Q: The target is the transcription regulator PadR N-terminal domain-containing protein from a Heimdallarchaeota archaeon.

Target sequence: MDELEDQYSKWKGQLNRGLIEFVTLLLLRKERHGYDILQLIRANIPVAEEIADGPIYALLSRLKHRGFLSSKLLQKQGKNRRYFSLTSSGVNLLQKMLQDWEIITSAIGEFQDISES

Starting minibinder: WRRRRNEAFQDAFDYMLEDAADRGLDADEKLDRIVESLEGEDDPENQEFAAWLRRAKRARRAQ

Modelled complex:
Amino acid sequence: MDELEDQYSKWKGQLNRGLIEFVTLLLLRKERHGYDILQLIRANIPVAEEIADGPIYALLSRLKHRGFLSSKLLQKQGKNRRYFSLTSSGVNLLQKMLQDWEIITSAIGEFQDISES
Amino acid sequence: WRRRRNEAFQDAFDYMLEDAADRGLDADEKLDRIVESLEGEDDPENQEFAAWLRRAKRARRAQ
Repeated sequence: MDELEDQYSKWKGQLNRGLIEFVTLLLLRKERHGYDILQLIRANIPVAEEIADGPIYALLSRLKHRGFLSSKLLQKQGKNRRYFSLTSSGVNLLQKMLQDWEIITSAIGEFQDISES
Repeated sequence: WRRRRNEAFQDAFDYMLEDAADRGLDADEKLDRIVESLEGEDDPENQEFAAWLRRAKRARRAQ
């Protein structure tokens, strides 16, 4: 692997990890089953289209054990499915992330315009 | 700490098995793909989870 591909792969991996966490919290403003989260990410974030299930399961479990998510089994149509939702701490974390994300995206747009002028 | 991490790993493993069963997928094949993907990431916790999953998979097969 040459230096370009190595550096790009490292950057992409770091970006996706933080992005996936942020988007997962954003999606969990509505109670969801874990597979729904994976499908929504793959369908709407092309750079993460190949994301595997493992990172999602690990993330959901980590966030739950840190107090940002809760989970419960819901019986729907005779099936028991595990659903996740934000705790109040999870909502607070998401609000901080949303504020920073808005600032970051605006700044990136500004930097791109400066380089083109 | 280590005990809380193992509990989180167990929960994640259980989530994977629940999801595979719900979708009618082969659990062993699913676990292999997940371990592969976790090992390919530059994330110490994901590396640790992959190692844990390899042990859990061996224990499951040994009965």

A: All structures and outcomes here are computed by a prediction model, not measured, and real binding may differ.

Q: Is the variant with Y15W and R23E predicted to bind better than the starting design, worse, or the same?

A: Better, so it becomes the template, the design that later substitutions build on. In the binder's first helix, Tyr15 touches the target's Ser61, Arg82 and Phe84. The larger Trp15 also reaches Tyr57, Leu60 and Lys64, and probably fills this patch more completely. Glu23, on the same helix, gives up the arginine's hydrogen bond to target Tyr35 and salt bridge to Asp53, while binder Asp19 no longer sits close to the like-charged Asp53. Either substitution could contribute.

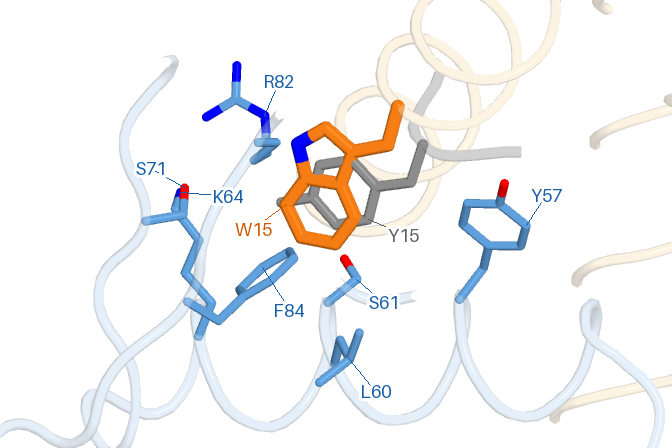
Y15W beside target Tyr57, Leu60, Ser61, Lys64, Arg82 and Phe84, with the old side chain gray, the new one orange and target residues blue. Throughout, dashed lines are the polar contacts of just the one model drawn; some don't hold up in repeat predictions, and the text doesn't count them.

Q: Suppose we introduce W15R and K30N. What happens to predicted binding?

A: It decreases. Arg15 keeps only the target's Tyr57 and Phe84 from the tryptophan's patch, and Asn30, in the binder's second helix, loses the lysine's salt bridge to Asp53 and contact with Tyr57. A flexible, charged arginine plausibly covers this surface less well than a broad ring, though both substitutions remove contacts.

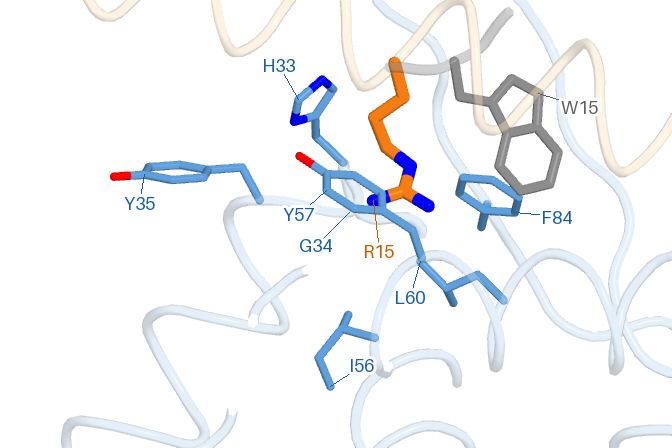
W15R with target residues including Tyr57, Leu60 and Phe84.

Q: True or false: E23R is expected to cost the binder some binding.

A: True, binding is predicted to fall. Glu23 has no steady partner, whereas Arg23 lies against target Tyr35 and pairs with Asp53. The only contact lost is between binder Asp11 and target His65, so the contacts don't readily explain the result.

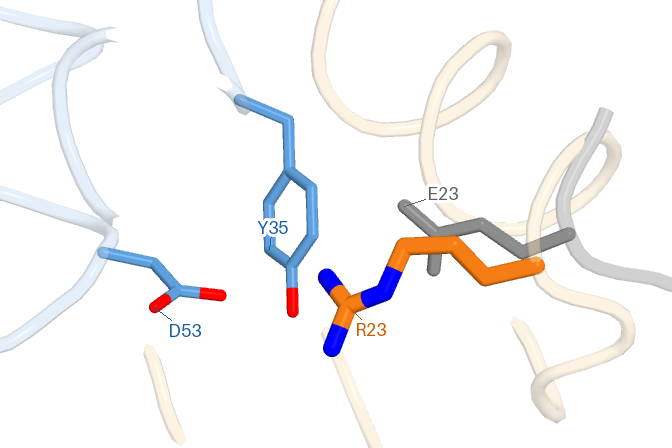
E23R with target Tyr35 and Asp53.

Q: If we swap in E23R together with D32N, does the modelled binder hold on any differently?

A: Yes, its predicted hold weakens. Arg23 again meets the target's Asp53 and Tyr35, now with a hydrogen bond to the tyrosine. Position 32, in the binder's second helix, makes no lasting contact as either residue, and removing its charge doesn't rescue the arginine.

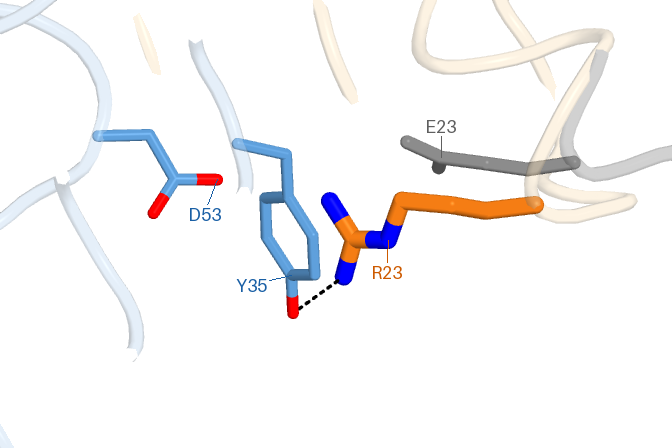
E23R with target Tyr35 and Asp53.

Q: How does the D19Y and L38Q variant compare with the template?

A: It is predicted to be far worse, and the model finds no reliable way to place it on the target. In the template, binder Asp19 hydrogen-bonds to target Tyr57, and Leu38 in the second helix covers Gly54 and Pro55. A bulky tyrosine might crowd the first site and a polar glutamine might suit the second poorly, but their effects can't be separated.

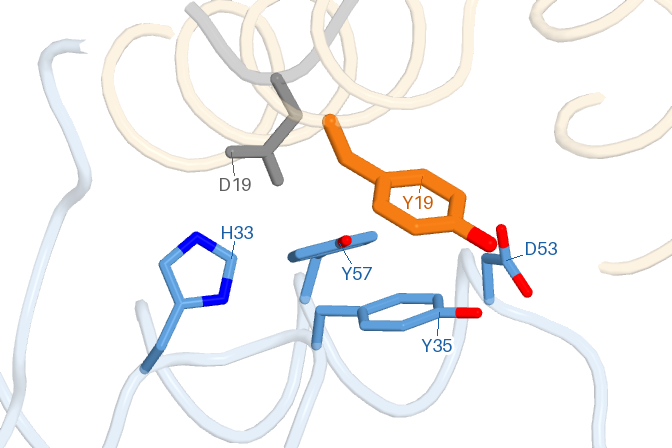
D19Y with target His33, Tyr35, Asp53 and Tyr57.

Q: What does M16F do to predicted binding?

A: It lowers it. Methionine and phenylalanine at this first-helix position both touch target Tyr57, but binder Lys30 loses its contact with that ring. The rigid phenyl group may fit the space less comfortably than an aliphatic chain.

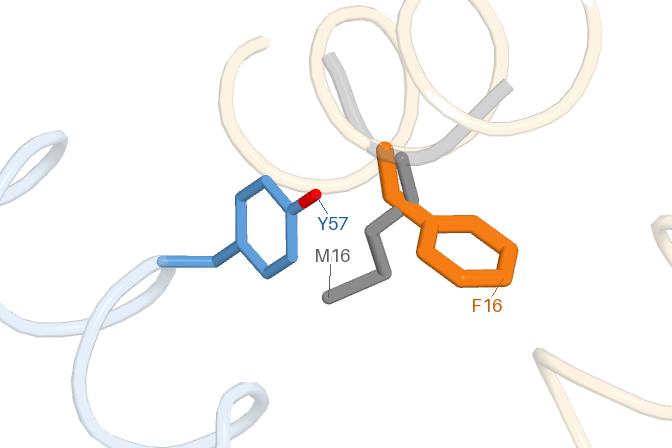
M16F with target Tyr57.

Q: True or false: A12L with M16F would weaken binding in the model.

A: True, and by a large margin, with no dependable bound arrangement. Binder Ala12 and Met16 lie a helical turn apart, both against target Tyr57. Since M16F alone does less harm, Leu12 probably adds crowding, at least when Phe16 is beside it.

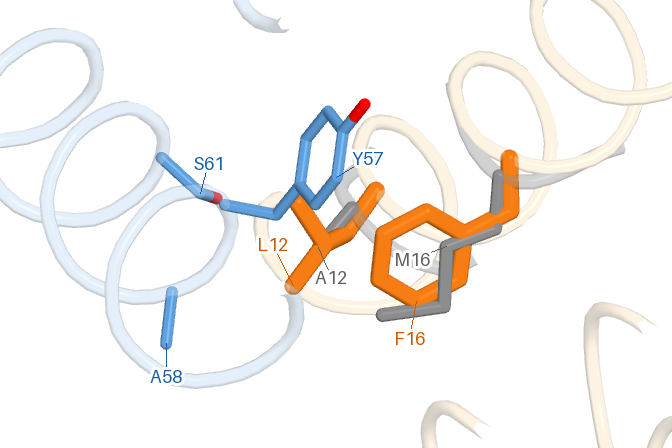
A12L and M16F with target Tyr57, Ala58 and Ser61.

Q: Does I34K change the binder's expected grip?

A: Yes, the predicted grip loosens. Ile34, in the second helix, rests against the target's Asp53 and Tyr57. Lys34 keeps both, reaches Gly54 and forms a salt bridge with Asp53, while binder Lys30 leaves Tyr57. The new ion pair may not repay the cost of putting a charge where a hydrophobic side chain sits.

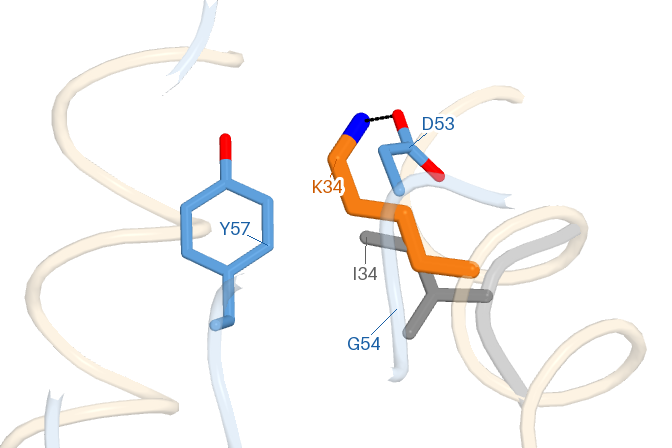
I34K with target Asp53, Gly54 and Tyr57.

Q: Is the L38I and E45V variant better, worse or the same?

A: Worse, by the prediction. Ile38 touches the target's Gly54 and Pro55 as leucine does, although Glu41 in the binder's loop loses Pro55. Val45, in the third helix, cannot make the glutamate's salt bridge to target Arg62. That loss is a plausible cause, but the changed shape at 38 may matter too.

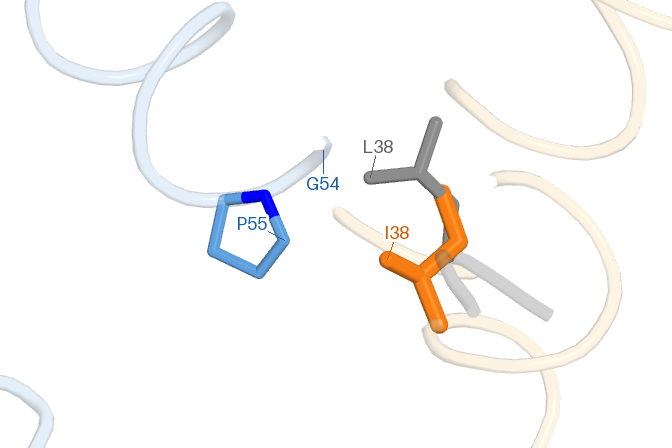
L38I with target Gly54 and Pro55.

Q: Say we introduce A8I and M16L. What happens?

A: Predicted binding increases, and this variant is the new template. In the first helix, Ile8 keeps the alanine's contacts with target Ser61 and His65, including a backbone hydrogen bond to Ser61, and extends to Arg62. Leu16 stays against Tyr57, though binder Lys30 comes away from it. Binder Ser37 gains hydrogen bonds to Asp53 and the Gly54 backbone, and binder Asn46 meets Pro55. The binder seems to settle more snugly along this target helix, though the credit belongs to the pair.

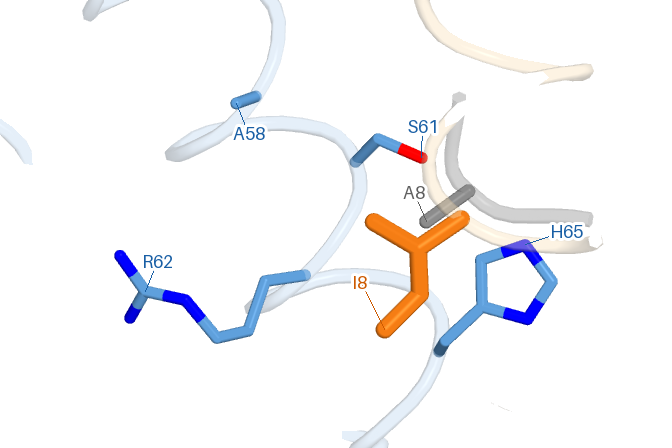
A8I with target Ala58, Ser61, Arg62 and His65.

Q: True or false: E18N with F49P would cost some predicted binding.

A: True, a great deal, and the model cannot settle on a complex. Asn18, in the first helix, lacks the charge that pairs Glu18 with target Arg82. Pro49 removes a ring that lies against the target's Tyr57 and Ala58, and proline may also distort the binder's third helix. Either could be responsible.

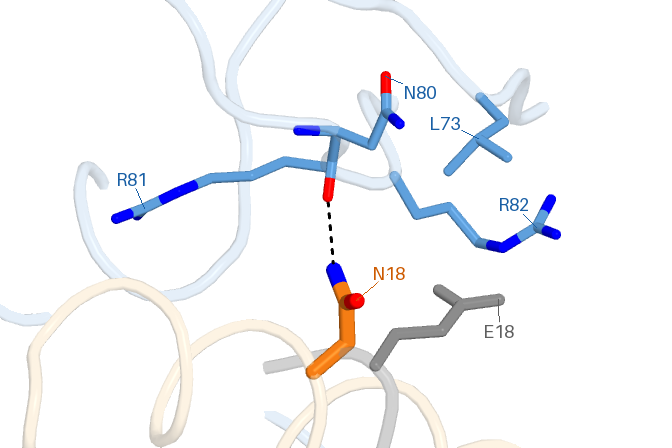
E18N with target Leu73, Asn80, Arg81 and Arg82.

Q: If we swap in R4V and E45W, does the binder hold on differently?

A: Yes, it is predicted to hold far less well. Position 4, near the binder's N-terminus, only grazes the target either way. Trp45 still touches target Arg62 but cannot form the glutamate's salt bridge. Binder Ile8 also loses Arg62 and its hydrogen bond to Ser61, and Asp11 loses its hydrogen bond to His65, suggesting that the first helix is disturbed.

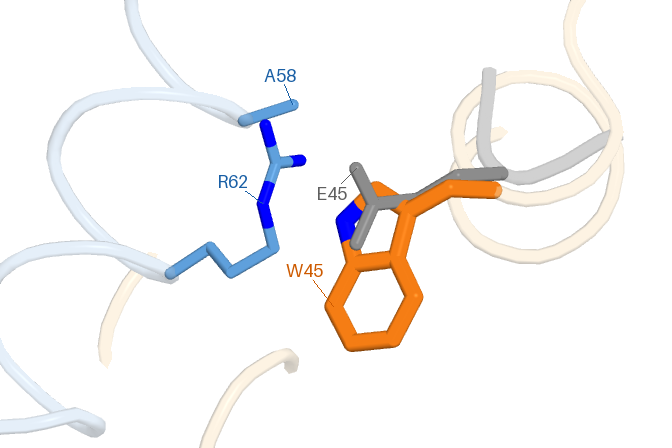
E45W with target Ala58 and Arg62.

Q: Where does the D11T variant stand against the template?

A: It is predicted to bind better and takes over as the template. Thr11, in the first helix, gives up the aspartate's salt bridge to target Lys64, keeps the hydrogen bond and contact with His65, and adds Ser61. Binder Asp22 also gains a hydrogen bond to the backbone of target Asn80. Threonine offers both a hydroxyl and a methyl group, which may suit this spot better than a charge.

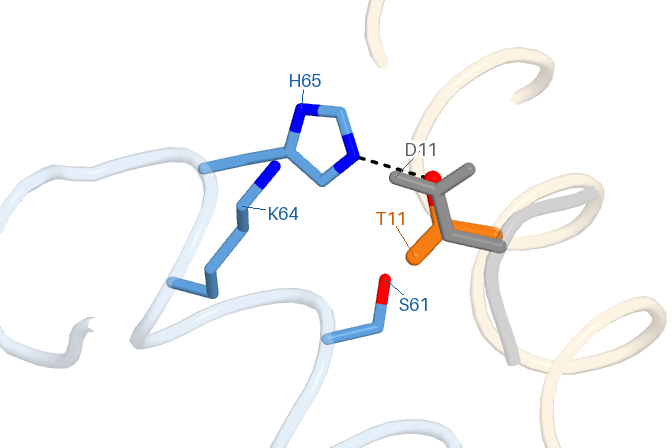
D11T with target Ser61, Lys64 and His65.

Q: Suppose we make D19Q. What is the expected effect?

A: Predicted binding drops sharply. Gln19 still hydrogen-bonds to target Tyr57 but no longer nestles against it. Binder Asp22 loses the target's Lys79 and Asn80, and Ile34 loses Gly54, although binder Leu16 and Lys30 pick up Asp53. The longer side chain may shift how the binder sits.

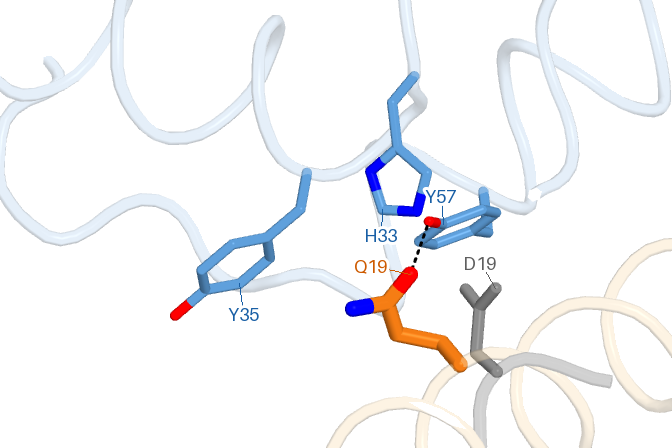
D19Q with target His33, Tyr35 and Tyr57.

Q: True or false: I8L with D43W would reduce modelled binding.

A: True, and the predicted loss is large. Leu8 keeps target His65 and the backbone hydrogen bond to Ser61, but loses the isoleucine's close fit against Ser61 and Arg62. In the binder's loop, Trp43 touches target Arg17 as aspartate does, without the complementary charge. Binder Asp22 also loses Lys79. Branching near the backbone may matter at 8, but the tryptophan could share the blame.

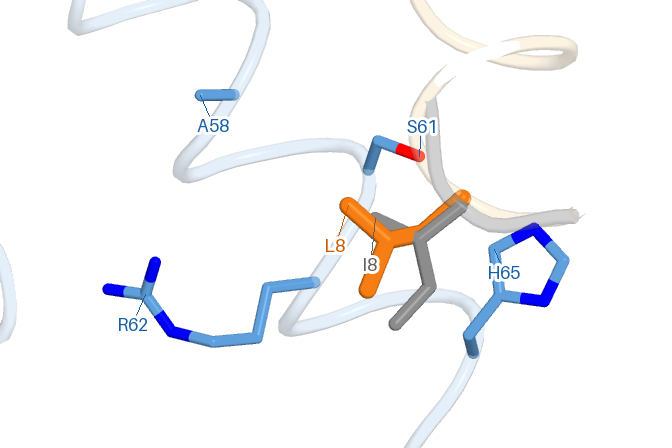
I8L with target Ala58, Ser61, Arg62 and His65.

Q: Does E23R alter the hold of the current template?

A: Yes, the predicted hold is far weaker. Arg23 engages the target's Tyr35 and Asp53, where glutamate has no stable contact. However, binder Asp19 ends up near the negative Asp53, Asp22 loses Lys79 and Asn80, and Glu7 loses its hydrogen bond to His65. In this template, the arginine may gain its partners at the expense of the rest of the first helix.

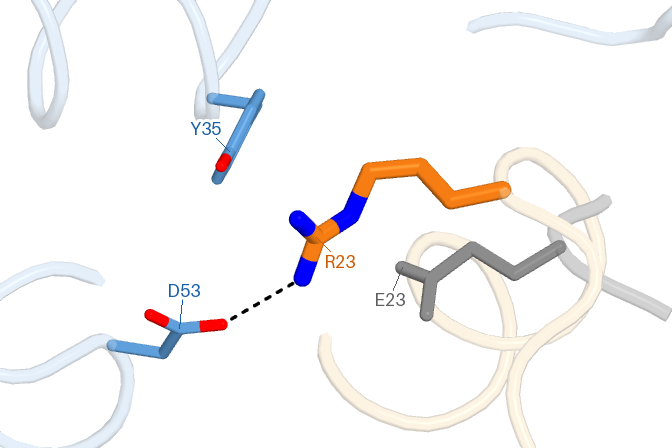
E23R with target Tyr35 and Asp53.

Q: Is the variant combining R4E and E23R better, worse or the same?

A: Far worse in the model. Glu4, like Arg4, merely brushes target Arg66. Arg23 meets Tyr35 and Asp53 again, while binder Asp19 nears Asp53 and loses its hydrogen bond to Tyr57, and Asp22 loses its bond to Asn80. E23R alone gives a large loss too, so it is the likelier cause.

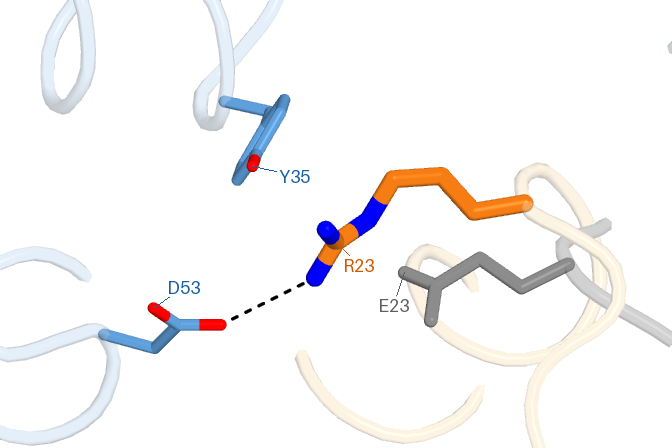
E23R with target Tyr35 and Asp53.

Q: And if we introduce R4E with W15F?

A: Predicted binding stays about the same, and the template is kept. Glu4 now touches target His65 and forms a salt bridge with Arg66. Phe15 covers most of the tryptophan's patch, losing Lys64 and gaining Tyr57. Both substitutions may be neutral, or one may offset the other.

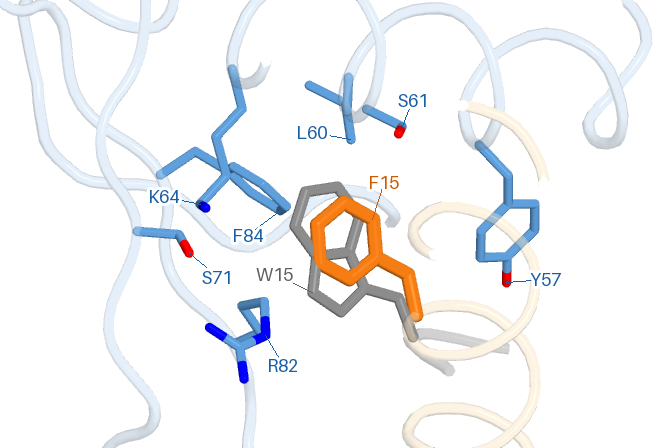
W15F with target residues including Tyr57, Leu60, Ser61, Lys64, Arg82 and Phe84.

Q: Which design is best overall?

A: The one carrying A8I, D11T, Y15W, M16L and R23E. It has a confidently modelled interface and is predicted to bind far better than the start.

Final sequence: WRRRRNEIFQTAFDWLLEDAADEGLDADEKLDRIVESLEGEDDPENQEFAAWLRRAKRARRAQ

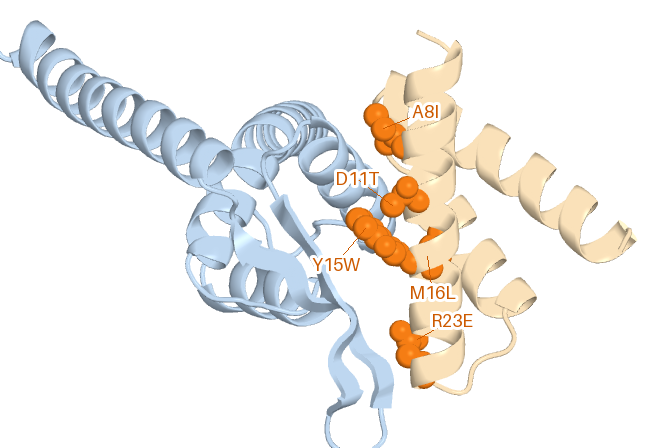
The whole final complex, with the target pale blue, the binder pale orange and side chains that differ from the start as orange spheres.

Q: What does this target want from a binder?

A: The predictions favor a close, largely nonpolar fit along the target helix from Asp53 to His65. On the binder's first helix, that means isoleucine at 8, threonine at 11 beside target His65, and an aromatic ring at 15 spanning Leu60 to Phe84. Around target Tyr57, they favor a small residue at 12, an aliphatic one at 16 and a short aspartate at 19. Binder Ile34, Leu38 and Phe49 cover the target from Gly54 to Ala58, with Ser37 bonding to Asp53.

At the edges, the favored design pairs binder Glu18, Asp22 and Glu45 with target Arg82, Arg81 and Arg62, respectively. Several of these preferences rest on paired substitutions or on contacts alone, so they are tentative.

The predictions disfavor extra bulk at 12, 16 and 19, and proline in the third helix is a likely risk. They also go against arginine at 23 and lysine at 34, even though each forms a salt bridge with target Asp53.